# Substitutions in a nanobody against a YdhG-like protein

The target is a YdhG-like domain-containing protein from Armatimonadota. Its site combines aromatic and aliphatic side chains on strands with neighbouring loops and helices. All structures and outcomes here come from computation, and none has been measured.

Target sequence: MRAEPAKTVDEYISQIQSEESRKALESLRIIIRSEIPEAQEVISYGIPTFKFYGMLVSFAAFKNHCSLFPGHTVAEFEKQLSGYKTSKGTIQFLPEDPLPESLVRAIVRRRSQENRQAYEAKNVKISPVEGNPQ

The starting binder is a 121-residue nanobody, numbered sequentially along its chain: QVQLVETGGGSVQAGDSLTLSCAASERTDNIFSVGWYRQVPGKEREPVAALILIDGDTNYADSVEGRFTISRDNAKNTMYLRMSSLKPEDTAVYYCAAAGGGGSLDTTKYWGQGTQVTVSS

Predicted complex (target, then binder):
């Protein structure tokens, strides 16, 4: 019998059968939430996703590994990720060999800065009328 | 239950192009990745191309990289495989597949029924 698709991150994590994977993802969740408290948790494409001025990061548990999806920033952390299997937008890790907390925080912080900067570039004030306290 | 239907197969000559389509019968909010596989009779199904939906990352088999392109149209619930510079070795039954994002949903794939591609020299 297949479980119904999760609608919340709590449901997604509670449905993971491997205790090690559940712990690994909950640890990621805690780290990301503490780094960017304003980020919103959702399910996007069937997996846990944090949003902060757009897609921040996503993560998932699979049969034989877990993954973090930080997008293009993988390339910026290539040295620190040398012990992990990576692709253009994905970092794979085993639940028993999780990403170091400081690395997760650095990745998330970089993502949040990129998102914030992109938002500000699209919303550059050229001549603010009402919101400028002069 | 998601049903996948491939179209666009057929017979072409070496060097020709062909585009396969894969339509899903209903909206699927729990799909993490989609892809194409192919099978020559008497051999195992092999991966051809994959697309991770959340970030658009693509992967190709070495034998097709640079010649094939996977893409999708979210509005139509349809993905495509554009095949160019076709070779006789590309002759196979092509299957589309969709897979879930793990968790309690195993990475179970939903499969289409397949469409034949035949490339003559």
């Amino acid at each position: 019998m297949r479980a119904e698709p999760a609608k919340t991150v709590d449901e997604y994590i509670s449905q993971i059968q491997s205790e090690e994977s559940r712990k690994a993802l909950e640890s990621l969740r805690i780290i990301i939430r503490s780094e960017i408290p304003e980020a919103q948790e959702v399910i996007s494409y069937g997996i846990p996703t944090f949003k902060f001025y757009g897609m921040l990061v996503s993560f998932a548990a699979f049969k034989n590994h877990c993954s973090l999806f930080p997008g293009h920033t993988v390339a910026e952390f290539e040295k620190q990720l040398s012990g992990y299997k990576t692709s253009k937008g994905t970092i794979q890790f085993l639940p028993e060999d999780p990403l170091p907390e400081s690395l997760v925080r650095a990745i998330v912080r970089r993502r949040s800065q990129e998102n914030r900067q992109a938002y500000e570039a699209k919303n550059v004030k050229i001549s603010p009328v009402e919101g400028n306290p002069q | 239950q998601v049903q996948l239907v491939e179209t666009g197969g057929g017979s072409v000559q070496a060097g020709d192009s062909l585009t396969l389509s894969c339509a899903a019968s209903e909206r699927t909010d729990n799909i993490f990745s989609v892809g194409w596989y192919r099978q020559v009779p008497g051999k195992e199904r092999e991966p051809v191309a994959a697309l991770i939906l959340i970030d658009g990352d693509t992967n190709y088999a070495d034998s097709v990289e640079g010649r094939f392109t996977i893409s999708r149209d979210n509005a139509k619930n349809t993905m495509y495989l554009r095949m160019s510079s076709l070779k006789p070795e590309d002759t196979a039954v092509y299957y589309c597949a969709a897979a879930g994002g793990g968790g309690s949903l195993d990475t179970t794939k939903y499969w289409g029924q397949g469409t034949q591609v035949t490339v003559s020299s």

In CDR1, binder Phe32 sits against target Ile47, Phe62 and Phe69. In CDR2, binder Leu53 and Ile54 meet target Tyr45. In CDR3, the backbones of binder Gly101 and Gly103 hydrogen-bond to target Tyr12 and Ala61, respectively. Each mutant is made from and compared with the reference, the best design so far.

1. The mutant with isoleucine 31 to tyrosine, phenylalanine 32 to tryptophan and isoleucine 52 to serine looks like a far worse binder than the reference in prediction. Binder Ile31 only grazes target Tyr45 and binder Ile52 has no steady partner, whereas Phe32 occupies the target's hydrophobic patch. The mutant cannot be placed reliably. Tryptophan may be too bulky for that patch, but any of the three changes could be responsible.

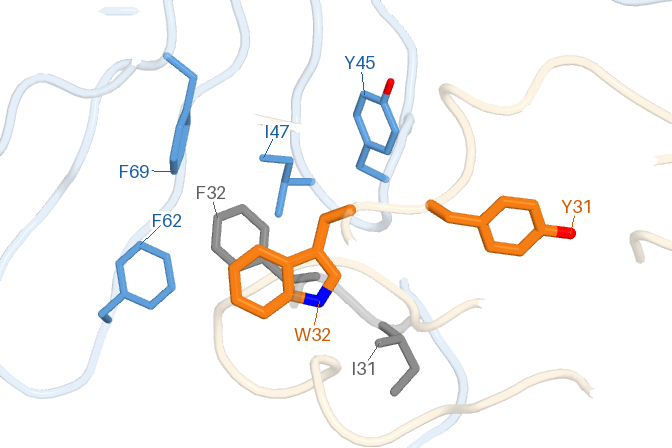
Phenylalanine 32 to tryptophan and isoleucine 31 to tyrosine, old side chains gray and new ones orange, with target Tyr45, Ile47, Phe62 and Phe69 in blue. Here and below, any dashes link polar atoms that lie close in one sampled model; only those that persist from model to model count as bonds in the text.

2. If the binder takes on glycine 103 to methionine, its predicted engagement with the target is severely impaired. Binder Gly103 makes a main-chain hydrogen bond with the target's strand at Ala61, and with methionine no convincing complex emerges. This close approach probably depends on glycine's small size or backbone freedom.

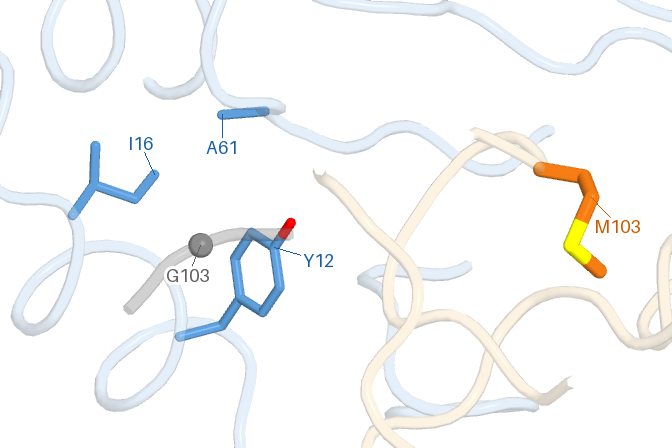
Glycine 103 to methionine, overlaid on the reference pose, with target Tyr12, Ile16 and Ala61.

3. Computed for phenylalanine 32 to tyrosine, leucine 53 to isoleucine and aspartate 55 to tyrosine: much weaker binding. Binder Leu53 rests against target Tyr45, and binder Asp55 skims target Phe69, Gly89 and Thr90. The mutant's placement is uncertain. Branching nearer the backbone at 53 or a large ring at 55 could disturb CDR2, though neither is separated from the change at 32.

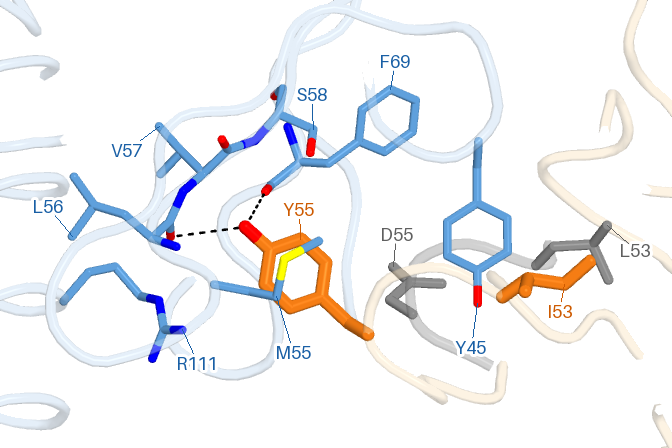
Aspartate 55 to tyrosine and leucine 53 to isoleucine, with target residues including Tyr45, Met55 and Phe69.

4. Benchmarked against the reference, the mutant with phenylalanine 32 to methionine, isoleucine 54 to tyrosine and glycine 101 to aspartate ranks far lower for predicted binding. All three positions contact the target in the reference, with binder Ile54 nestled among target Tyr45, Ile47 and Met55. There is no dependable new geometry to inspect. Reshaping two hydrophobic contacts while adding a charge near target Tyr12 may be too disruptive.

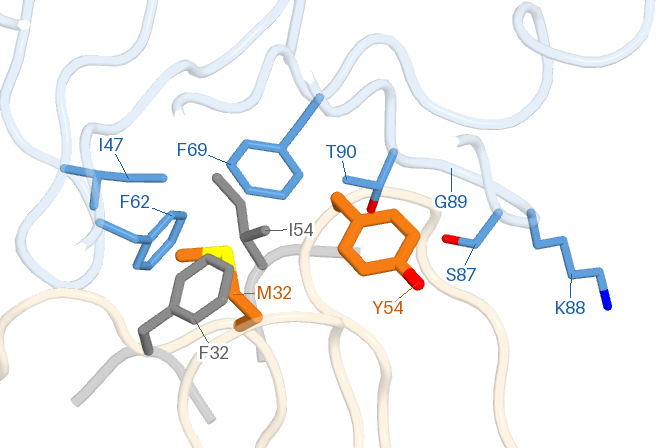
Isoleucine 54 to tyrosine and phenylalanine 32 to methionine, with target Ile47, Phe62, Phe69 and Ser87 through Thr90.

5. Isoleucine 31 to tryptophan, phenylalanine 32 to glutamate and isoleucine 54 to tyrosine, versus the reference: much weaker predicted binding. No clear binding mode appears. Glutamate would bring a charge against target Ile47, Phe62 and Phe69, where shedding its water should be costly, although the two new rings could also interfere.

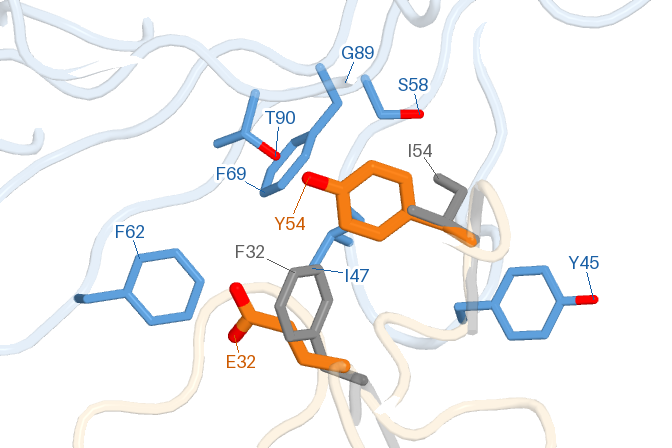
Isoleucine 54 to tyrosine and phenylalanine 32 to glutamate, overlaid on the reference pose, with target residues including Tyr45, Ile47, Phe62 and Phe69.

6. The mutant with isoleucine 31 to threonine, phenylalanine 32 to tyrosine and aspartate 57 to threonine looks like a better binder in prediction, and becomes the reference. Binder Tyr32 keeps phenylalanine's partners, and position 31 still only brushes target Tyr45. Binder Thr57 gives up aspartate's hydrogen bond to target Ser87 but lies against Gly89 as well as Lys88. Nearby, binder Ile52 gains target Phe69, binder Asn59 hydrogen-bonds to the target's Lys88 backbone, and binder Ile54 trades target Ile47 for Ser44. CDR2 may be better seated, though no single substitution can take the credit.

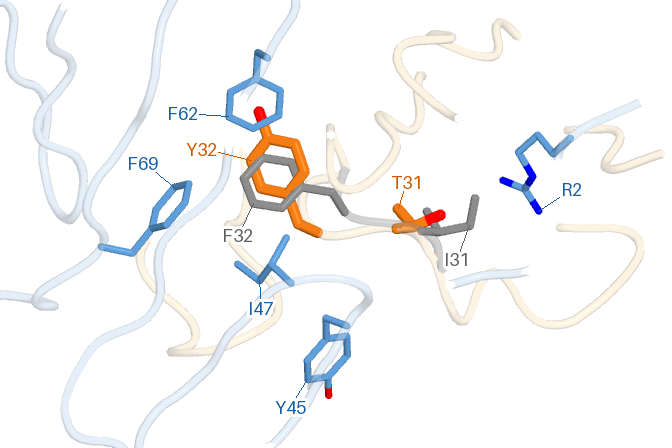
Phenylalanine 32 to tyrosine and isoleucine 31 to threonine, with target Arg2, Tyr45, Ile47, Phe62 and Phe69.

7. If the binder takes on asparagine 30 to serine, tyrosine 32 to valine and serine 104 to threonine, its engagement is expected to be greatly impaired. Binder Val32 reaches only Phe69 of the target's hydrophobic patch, and binder Ser30 loses asparagine's contact with target Pro5. Position 104 touches lightly before and after, but the hydrogen bond from binder Gly103 to target Ala61 disappears. Valine seems too short to span the patch, one of several plausible costs.

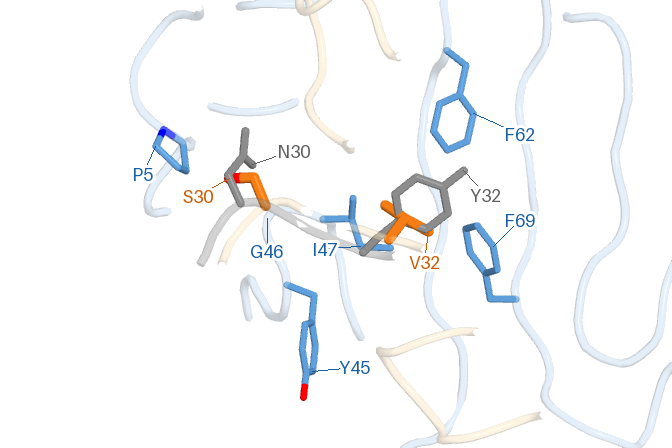
Tyrosine 32 to valine and asparagine 30 to serine, with target residues including Pro5, Ile47, Phe62 and Phe69.

8. Computed for aspartate 29 to arginine, leucine 53 to phenylalanine and glycine 100 to serine: far weaker binding. In the reference, binder Asp29 shares a backbone hydrogen bond with target Gly46, and binder Gly100 just reaches target Phe62. The mutant has no trustworthy placement. Phenylalanine might crowd target Tyr45, or serine might restrict the glycine-rich CDR3.

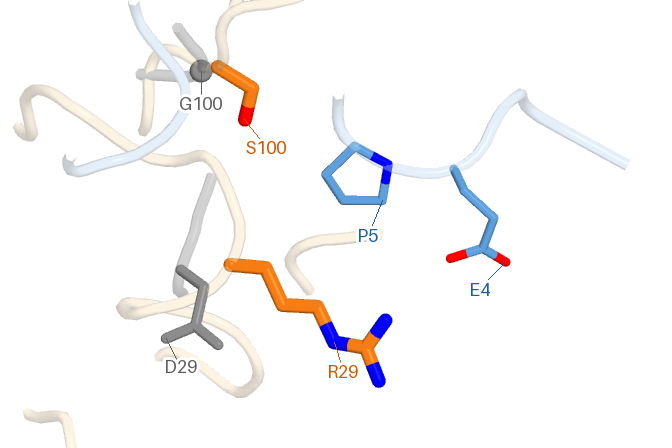
Aspartate 29 to arginine and glycine 100 to serine, with target Glu4 and Pro5.

9. Benchmarked against the reference, the mutant with aspartate 29 to lysine, threonine 57 to valine and leucine 105 to threonine ranks higher for predicted binding, and all three substitutions carry forward. Binder Val57 keeps target Lys88 and Gly89 and adds Gly71 and His72, suggesting that a methyl suits this spot better than a hydroxyl. Binder position 105 exchanges a glancing contact with target Ala3 for a fuller one with Gln17. These gains may outweigh losing the backbone bond from binder position 29 to target Gly46 and the contact between binder Ile54 and target Ser44.

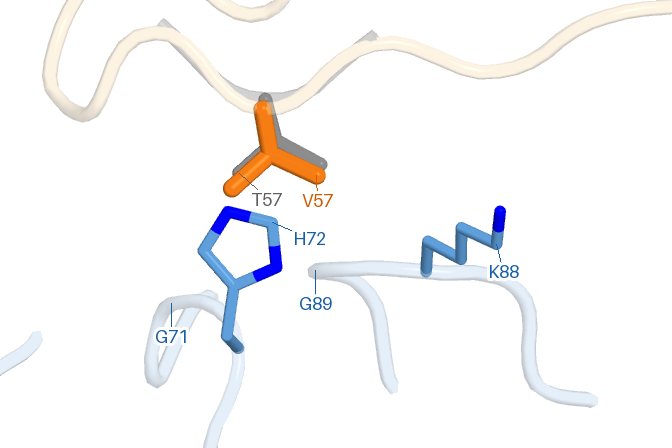
Threonine 57 to valine, with target Gly71, His72, Lys88 and Gly89.

10. Isoleucine 52 to leucine versus the reference: stronger predicted binding, making this the new reference. Both side chains lie against target Phe69 and Gly89, so the partners alone do not explain the gain. Moving the branch one carbon outward may let the same hydrophobic volume fit more comfortably.

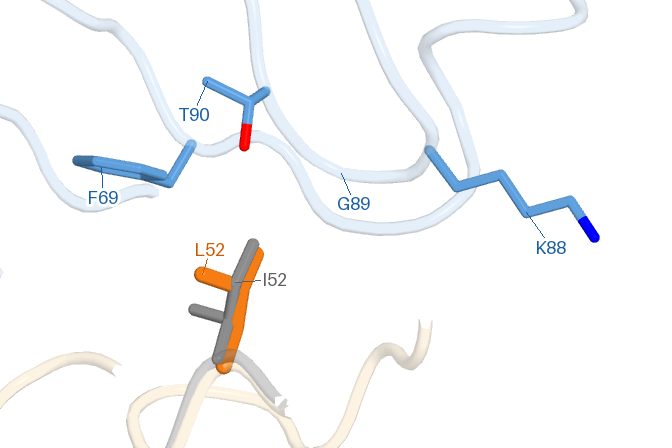
Isoleucine 52 to leucine, with target Phe69, Lys88, Gly89 and Thr90.

11. The lysine 29 to leucine mutant looks like a far worse binder when modelled. Binder Lys29 makes only marginal contact with target Tyr45 and Gly46, yet leucine leaves the complex poorly defined. The contacts do not account for this, though the position may prefer a polar residue.

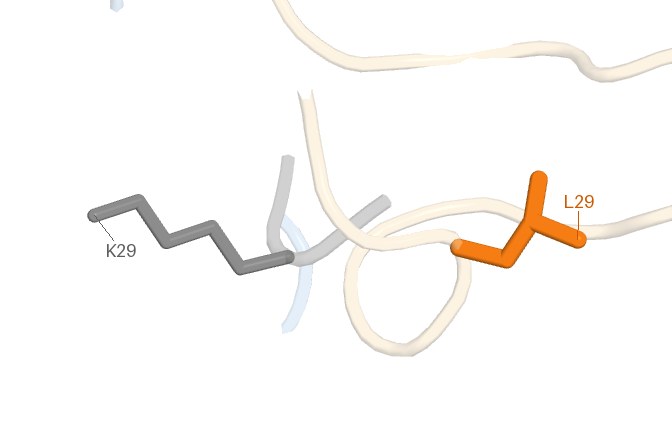
Lysine 29 to leucine, overlaid on the reference pose, with no target residue near enough to draw.

12. If the binder takes on lysine 29 to aspartate, threonine 31 to isoleucine and valine 57 to serine, its predicted engagement is impaired. Binder Asp29 recovers the backbone bond to target Gly46, and position 31 stays peripheral. Binder Ser57, however, loses target Gly71 and His72 and only skirts Lys88 and Gly89. The lost valine packing is the likeliest cause, although it is not tested alone.

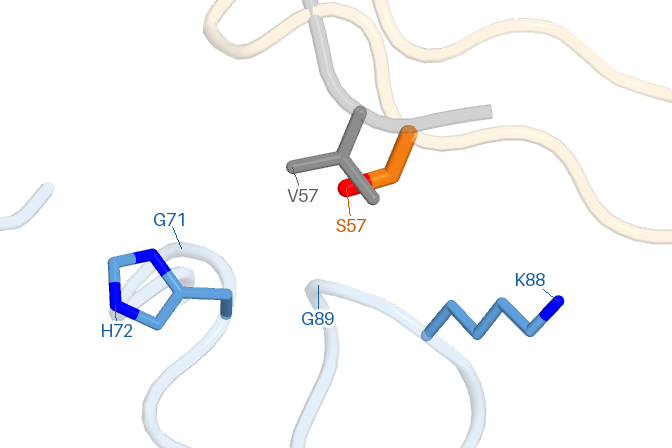
Valine 57 to serine, with target Gly71, His72, Lys88 and Gly89.

13. Computed for lysine 29 to methionine, glycine 103 to phenylalanine and aspartate 106 to tryptophan: much weaker binding. In the reference, the backbone of binder Gly103 bonds to both target Tyr12 and Ala61, while binder Asp106 has no consistent contact. No credible arrangement emerges for the mutant. A ring at 103 probably obstructs that approach, and another nonpolar residue at 29 may contribute.

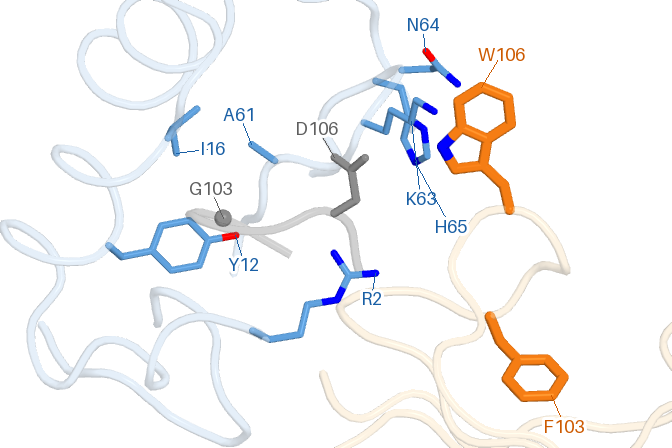
Glycine 103 to phenylalanine and aspartate 106 to tryptophan, overlaid on the reference pose, with target residues including Tyr12, Ile16 and Ala61.

14. Benchmarked against the reference, the mutant with leucine 52 to threonine, aspartate 55 to glutamate and threonine 108 to tyrosine ranks far lower for predicted binding. Its orientation on the target is unresolved. Threonine would offer target Phe69 less hydrophobic surface, and glutamate lengthens a side chain already resting against target Met55. Binder Thr108 has no lasting contact, but its replacement cannot be excluded as a cause.

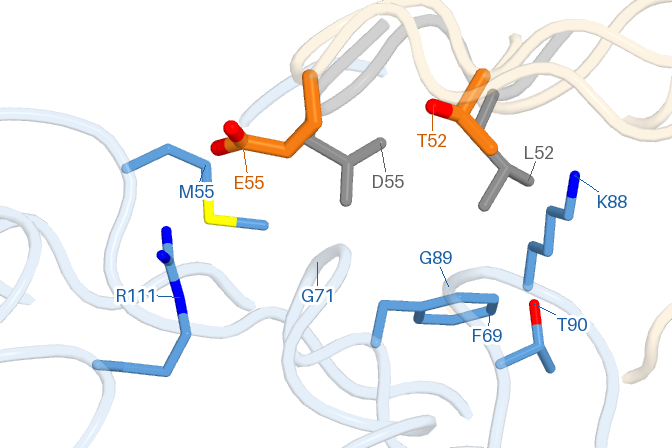
Leucine 52 to threonine and aspartate 55 to glutamate, overlaid on the reference pose, with target residues including Met55, Phe69 and Gly89.

15. Valine 57 to histidine versus the reference: far weaker predicted binding. Valine fits among target Gly71, His72 and Lys88, whereas the histidine mutant finds no well-defined position. The larger, polar ring is probably a poor match for this space.

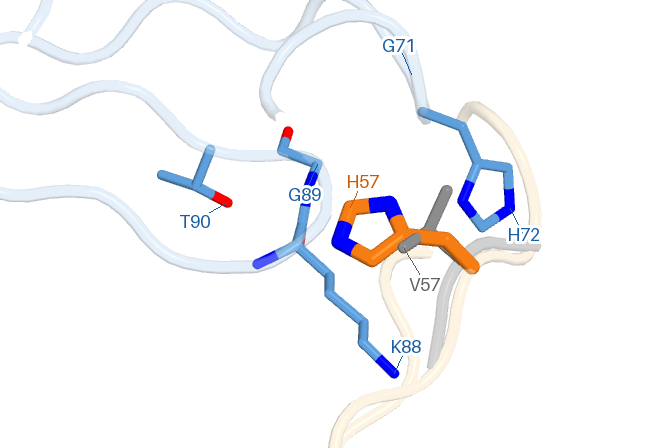
Valine 57 to histidine, with target Gly71, His72 and Lys88 through Thr90.

The best design overall is mutant 10, predicted to bind far better than the start. It carries Lys29, Thr31, Tyr32, Leu52, Val57 and Thr105.

Final sequence: QVQLVETGGGSVQAGDSLTLSCAASERTKNTYSVGWYRQVPGKEREPVAALLLIDGVTNYADSVEGRFTISRDNAKNTMYLRMSSLKPEDTAVYYCAAAGGGGSTDTTKYWGQGTQVTVSS

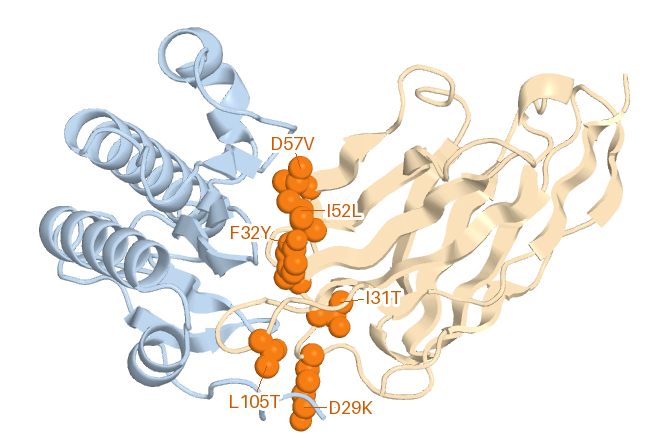
The whole final complex, target pale blue and binder pale orange, with side chains that differ from the start as orange spheres.

Against this target, the predictions favor tyrosine or phenylalanine at binder position 32, spanning target Ile47, Phe62 and Phe69. In the final design its backbone also bonds to target Tyr45. In CDR2 they favor closely fitted aliphatic side chains: leucine at 52 against target Phe69 and Gly89, Leu53 and Ile54 around target Tyr45, and compact valine at 57 beside target Gly71 and His72. Polar contacts complete the interface. Target Lys88 takes a hydrogen bond to its backbone from binder Asn59 and a salt bridge from the binder's framework Glu65, while binder Gly101, Gly103 and Ser104 together engage target Tyr12, Gln15 and Ala61.

The clearest things to avoid, each predicted to be costly alone, are methionine at binder position 103, histidine at 57 and leucine at 29. With less certainty, because they come with other changes, the predictions also disfavor aliphatic, charged or oversized residues at 32, small polar ones at 52, serine at 57, and aromatic rings at 53 through 55.